Scientist: Which surface of the target, a bacterial peroxidase, does this nanobody cover?

The target sequence is: MVDALKTDWRSAALDEADAAMLLYAEKLTLTPWEMVEADVIALRDVGFSDAAVLDINQVTSYYAYVNRLADGLGVALEAH

The starting nanobody is: EVQLVESGGGLVQAGGSLRLFCAASGFTSDYYVTSWLRQAPGKRREWVALITSLGIIGYADSVKDRFTISRDNAKNTVSLQMNSLKPEDTAIYFCARYELVYDGSSAKLKPYWGQGTQVTVSS

Folding the sequences together gives this model.
Amino acid sequence: MVDALKTDWRSAALDEADAAMLLYAEKLTLTPWEMVEADVIALRDVGFSDAAVLDINQVTSYYAYVNRLADGLGVALEAH
Amino acid sequence: EVQLVESGGGLVQAGGSLRLFCAASGFTSDYYVTSWLRQAPGKRREWVALITSLGIIGYADSVKDRFTISRDNAKNTVSLQMNSLKPEDTAIYFCARYELVYDGSSAKLKPYWGQGTQVTVSS
Repeated sequence: MVDALKTDWRSAALDEADAAMLLYAEKLTLTPWEMVEADVIALRDVGFSDAAVLDINQVTSYYAYVNRLADGLGVALEAH
Repeated sequence: EVQLVESGGGLVQAGGSLRLFCAASGFTSDYYVTSWLRQAPGKRREWVALITSLGIIGYADSVKDRFTISRDNAKNTVSLQMNSLKPEDTAIYFCARYELVYDGSSAKLKPYWGQGTQVTVSS
């Protein structure tokens, strides 16, 4: 009983954390000028630590940097 | 009123194919994540695939190379093409959509769920 309930809860929580991270990453990528503190709070609310929030931000920004370099130079990056 | 409606489930023999659809209506957010999840009898619900509003796609390892998720923005529909089906793919498949809802200085992740569609793969 406990293991089955824990398993269902954990699977749902993992999906929510991934969704929150991806929503943050997409907003930061598409409309960075619209970022507000509430966006960070939403990540904390699904259980990301401050270190994890920083990691998400840095990975998102690195990917955006690389894509903008490629787009600006007219080259395709190798699939990572 | 927001609504997600799954369709396309059914009975298929192993090695066969099915295409599931998730039709969304009433949603207004520009940023969302749509996921497919599944739950087999006696097992936990597991994530299958996702697609974001920017078109970022992810797959669970167990379905990679066999399933393809896609989105039709004009029809507001996300679909899951399932090829090379196996008996272990038998489950109720759920469509879920995640959005952020802002309230002043805070935001909350809000999940919306469809009712599910049964996929049964016979050996």

Colleague: It covers a largely helical face, mainly target D15 to T31 and A38 to V46, where charged residues surround alanines and leucines. All structures and binding outcomes here are computed, not measured in a laboratory.

Scientist: The first round is E99->D + L109->Q, in CDR3. Binder E99 grazes target L23, while binder L109 rests against target E16, A19, A20 and V46. What happens?

Colleague: The pair scores below the starting design, which remains the current lead. No reliable pose emerges. A polar amide may suit that mostly nonpolar patch poorly, but either mutation could be responsible.

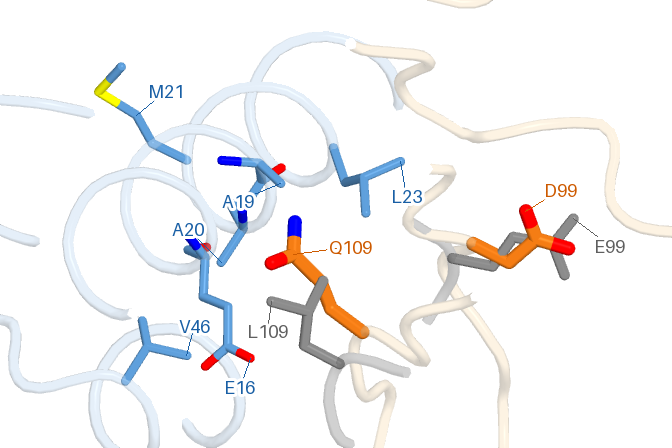
E99->D + L109->Q overlaid on the earlier pose, with old side chains gray, new ones orange and target residues, including A20, L23 and V46, blue. The close-ups each come from a single predicted structure, whose polar contacts are dashed; the discussion ignores those that don't recur across predictions.

Scientist: What about V33->I + L109->F? Binder V33, in CDR1, touches target A19 and L23, beside the patch that binder L109 covers.

Colleague: That is predicted to diminish binding. The new contacts are uncertain, though one or both larger side chains might crowd the helix.

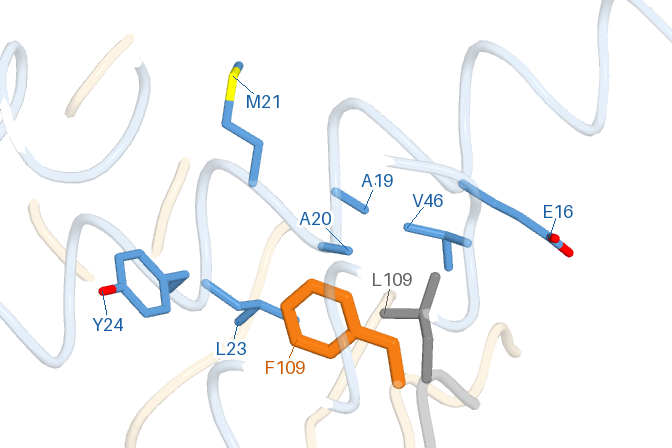
L109->F overlaid on the earlier pose, near target E16, A20 and V46.

Scientist: And S35->H, where the CDR1 serine only brushes target D15?

Colleague: It is a poorer predicted binder, with no dependable placement. Perhaps there is too little room for a ring.

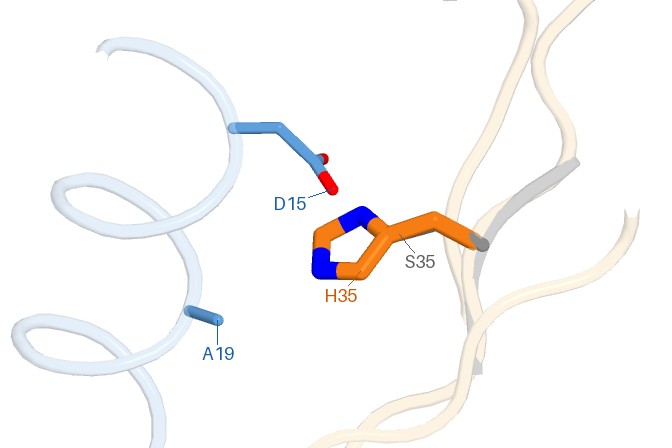
S35->H overlaid on the earlier pose, near target D15 and A19.

Scientist: In CDR2, I56 just reaches target E26. How does I56->L fare?

Colleague: It scores about level, so the lead stays. Its pose is unresolved, but a peripheral position plausibly tolerates a similar side chain.

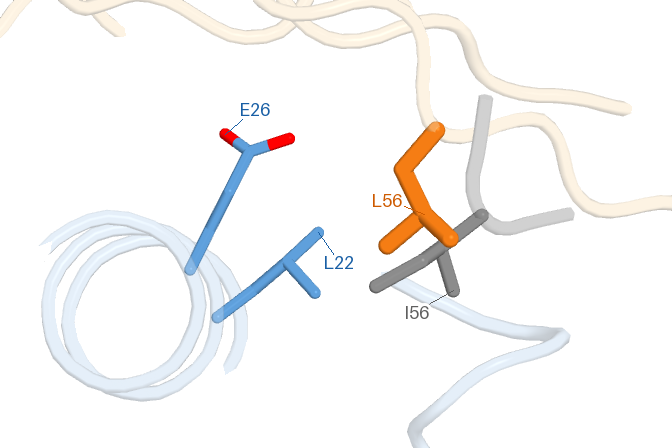
I56->L beside target L22 and E26.

Scientist: Next is Y32->W + Y102->E. Binder Y32 skims target L23 and E26. In CDR3, Y102 hydrogen-bonds to target K27 and D39 and lies against A38 and D39.

Colleague: The modelled interface deteriorates, leaving no clear pose. Glutamate would lose the ring's packing and might repel target D39, although the tryptophan could also contribute.

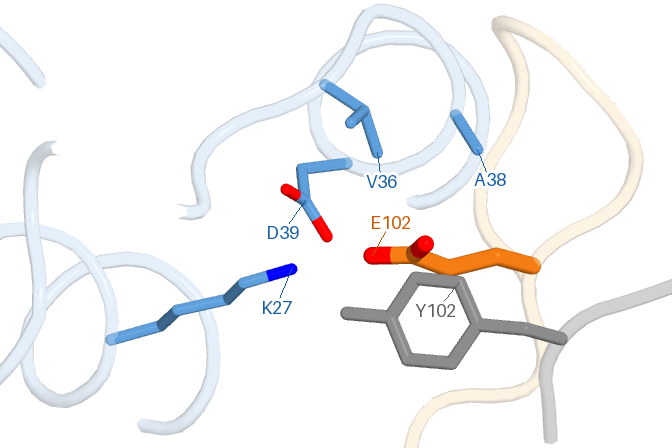
Y102->E overlaid on the earlier pose, near target K27, A38 and D39.

Scientist: What of L54->G + Y98->L? Binder L54 meets target E26 and L30; binder Y98 hydrogen-bonds to target D15 and contacts D15, E16 and A19.

Colleague: This scores below the lead and cannot be placed confidently. Glycine gives up a side chain and leucine lacks tyrosine's hydroxyl, so either loss may matter.

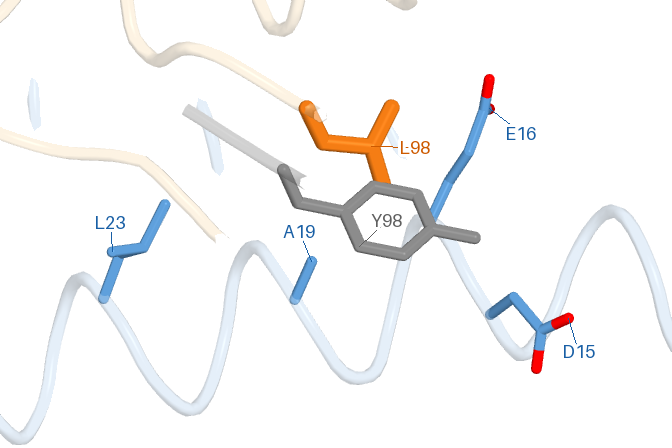
Y98->L beside target D15, E16 and A19.

Scientist: Binder T52 sits against target L22 and E26, hydrogen-bonding to the latter. What does T52->K do?

Colleague: Predicted binding diminishes, and the geometry is uncertain. Lysine complements glutamate's charge, but is probably too long to replace threonine's close hydrogen bond.

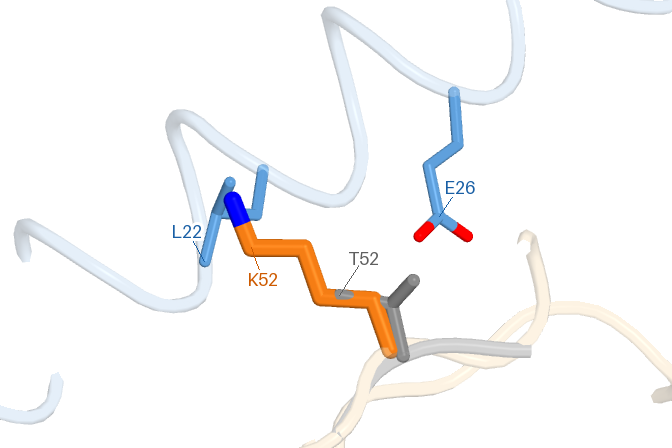
T52->K overlaid on the earlier pose, near target L22 and E26.

Scientist: And S106->T, at a CDR3 serine that grazes target A38?

Colleague: Predicted binding is essentially unchanged, and serine stays. Threonine makes the same faint contact, so its extra methyl apparently adds little.

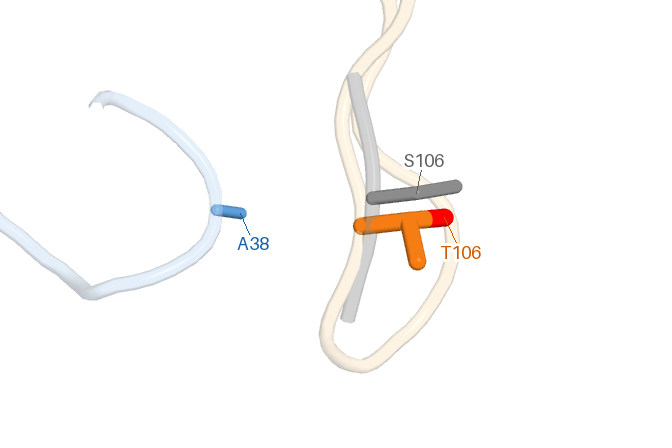
S106->T beside target A38.

Scientist: Y102->K + S106->V changes that serine along with the tyrosine linking target K27 and D39. How does it compare?

Colleague: It makes a poorer predicted binder, without a trustworthy pose. Lysine might be repelled by target K27. Both charges tried at binder position 102 accompany a decline, though neither is tested alone.

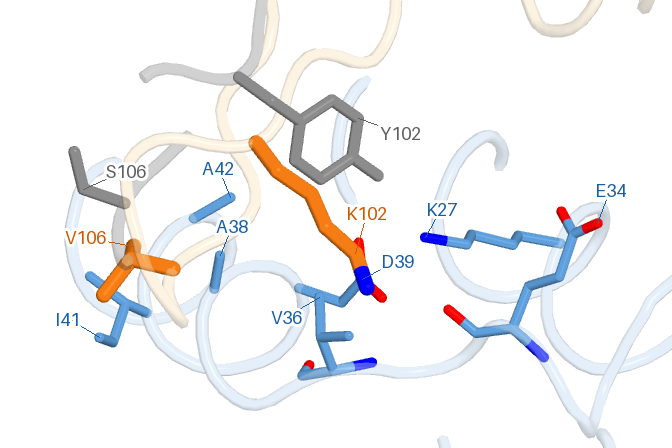
Y102->K + S106->V overlaid on the earlier pose, near target K27, A38 and D39.

Scientist: How about Y98->L + S106->D, replacing the tyrosine bonded to target D15 and the serine near target A38?

Colleague: The variant scores below the lead, still the starting design, and its contacts are unclear. A second decline involving Y98->L suggests the tyrosine matters, but aspartate could also be unwelcome near target D39.

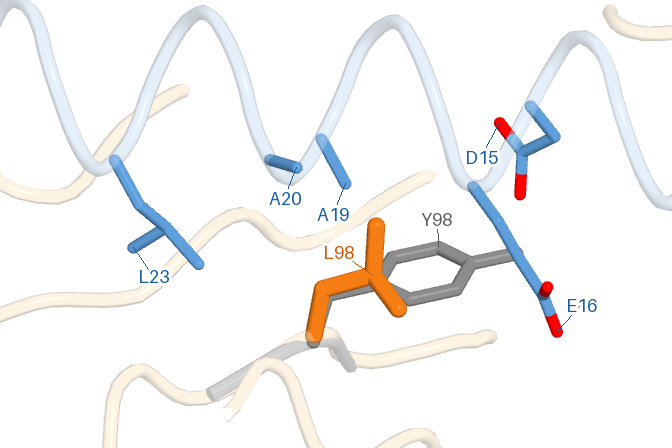
Y98->L overlaid on the earlier pose, near target D15, E16 and A19.

Scientist: Next is Y31->F + A107->G. In CDR1, Y31 lies against target E26, K27 and L30 and hydrogen-bonds to target T31. In CDR3, A107 contacts target A38.

Colleague: The modelled interface improves, and this becomes the current lead. Binder F31 keeps the ring contacts without the hydrogen bond, while G107 lightly touches target A38, I41 and A42. The hydroxyl seems dispensable, and glycine may let the loop settle, but their effects cannot be separated.

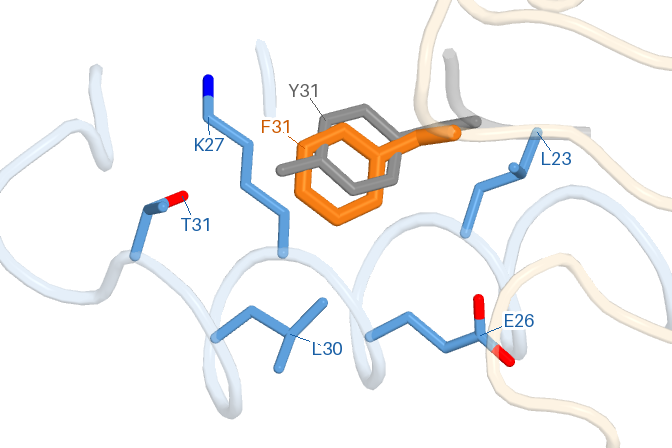
Y31->F beside target E26, K27, L30 and T31.

Scientist: What about S53->H + S105->F? Binder S53 hydrogen-bonds to target E26, and binder S105 skims target A38 and I41.

Colleague: Together they are predicted to diminish binding. With no firm pose, a lost hydrogen bond or excess bulk is only a guess.

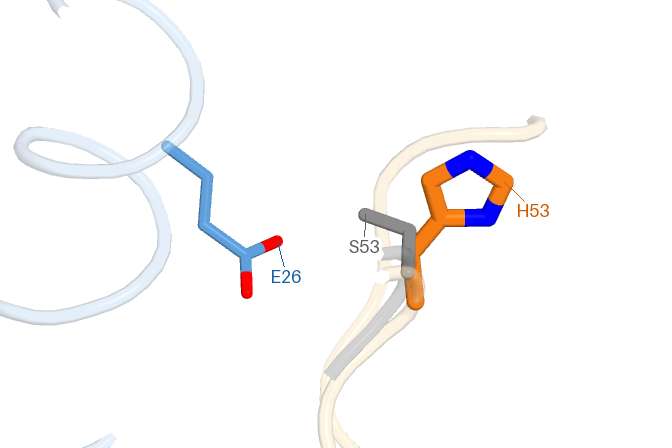
S53->H beside target E26.

Scientist: And L54->V, shortening the CDR2 leucine that meets target E26 and L30?

Colleague: It roughly ties with the lead and is not kept. Valine retains target E26 but loses L30, suggesting that contact contributes little.

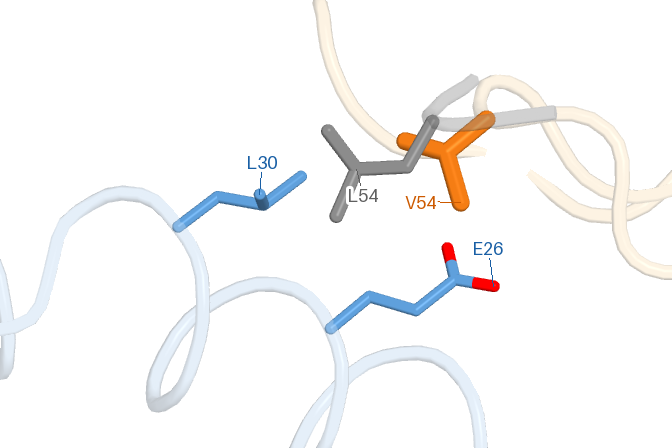
L54->V beside target E26 and L30.

Scientist: S35->L + I56->V alters residues that brush target D15 and E26, respectively. What follows?

Colleague: It scores far below the lead, with no reliable pose. Those faint contacts do not explain so large a drop. Leucine, like histidine earlier, may be too bulky at binder position 35.

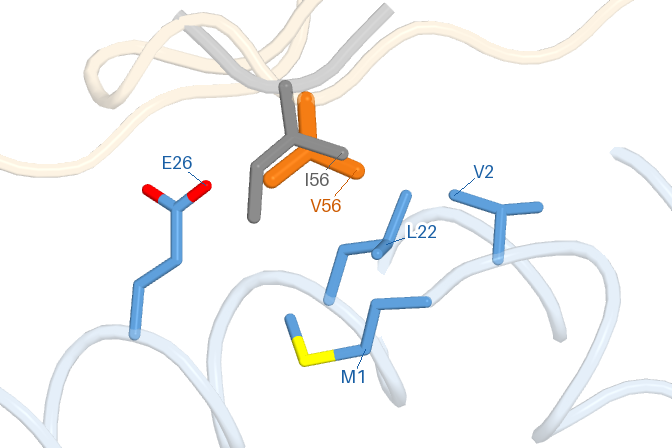
I56->V beside target V2, L22 and E26.

Scientist: How does S105->N + P111->V do? Binder S105 grazes target A38 and I41, and P111, also in CDR3, just reaches target E16.

Colleague: Predicted binding holds steady, so the lead stands. Binder N105 keeps the light contacts and V111 rests against target E16. However, binder V33 loses target A19 and binder L109 loses target A20, possibly offsetting that gain.

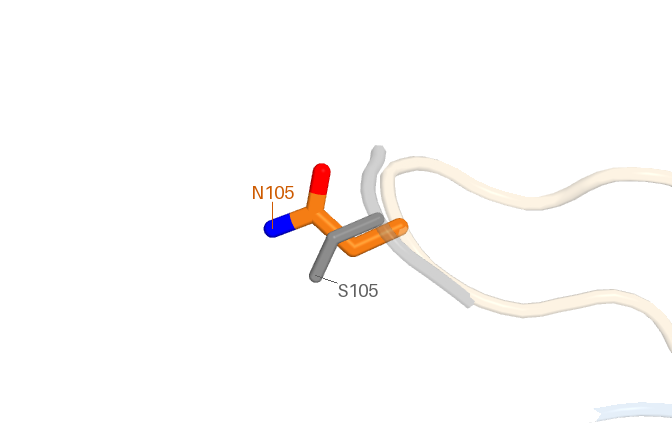
S105->N, with no target residue close enough to draw.

Scientist: In CDR3, L100 contacts target L23. What happens with L100->F?

Colleague: It is predicted to boost binding and joins the lead. Binder F100 reaches target A20, Y24 and A42 as well as L23. The larger ring probably fills a hydrophobic space between the two helices.

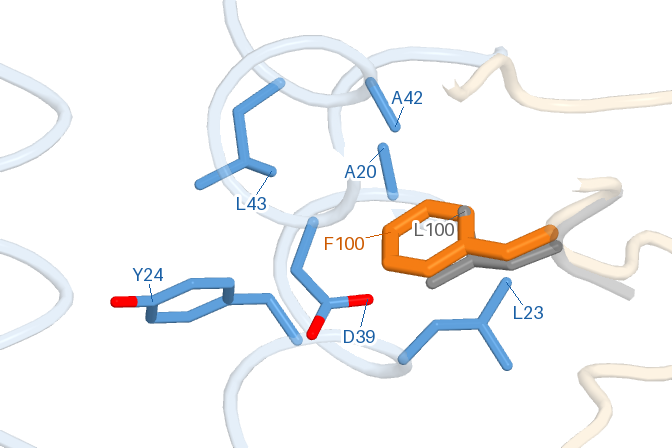
L100->F among target A20, L23, Y24 and A42.

Scientist: And I56->V + P111->V, where the old residues lightly touch target E26 and E16, respectively?

Colleague: This scores far above the lead and replaces it. Binder V56 brushes target L22 and E26, binder V111 lies against target E16, and binder L109 loses target A19. These small shifts hardly explain the size of the gain. Removing proline might relax CDR3, but each mutation appears earlier in a pair that brings no benefit, so context, perhaps including binder F100, seems important.

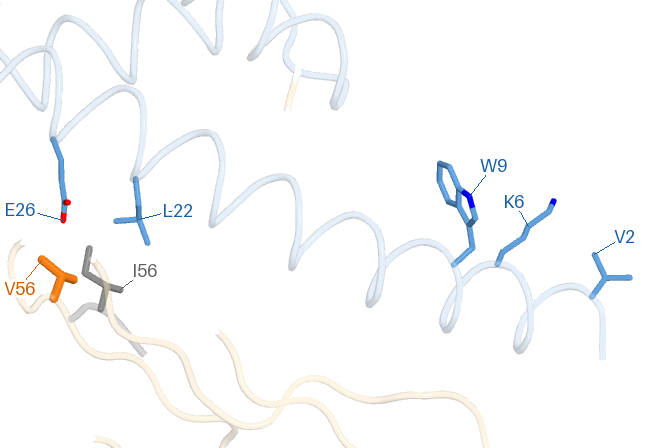
I56->V beside target W9, L22 and E26.

Scientist: Which design is best overall?

Colleague: The one carrying Y31->F + I56->V + L100->F + A107->G + P111->V. It is a far better predicted binder than the start, with moderate confidence in its modelled interface.

Its sequence is: EVQLVESGGGLVQAGGSLRLFCAASGFTSDFYVTSWLRQAPGKRREWVALITSLGVIGYADSVKDRFTISRDNAKNTVSLQMNSLKPEDTAIYFCARYEFVYDGSSGKLKVYWGQGTQVTVSS

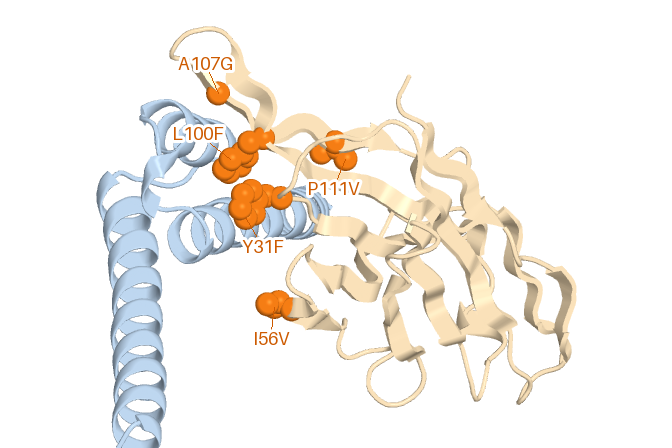
The final complex, with the target pale blue, the binder pale orange and side chains that differ from the start as orange spheres.

Scientist: What does this target want from a binder?

Colleague: The predictions favor a hydrophobic centre: binder F100 between the helices, the only gain traced to a single mutation, with V33 on target A19 and L23, and leucine at 109 on target A20 and V46. Around it they favor neutral hydrogen-bonding side chains: binder T52 and S53 for target E26, binder Y98 for target D15, and binder Y102 for target K27 and D39.

Paired mutations support a ring at binder position 31, valines at 56 and 111, and glycine at 107, whose backbone hydrogen-bonds to that of target A42 in the final model. The predictions disfavor lysine at binder position 52 and bulk at 35. Less certainly, because the evidence comes from pairs, they argue against a charge at 102, leucine at 98, and glutamine or phenylalanine at 109.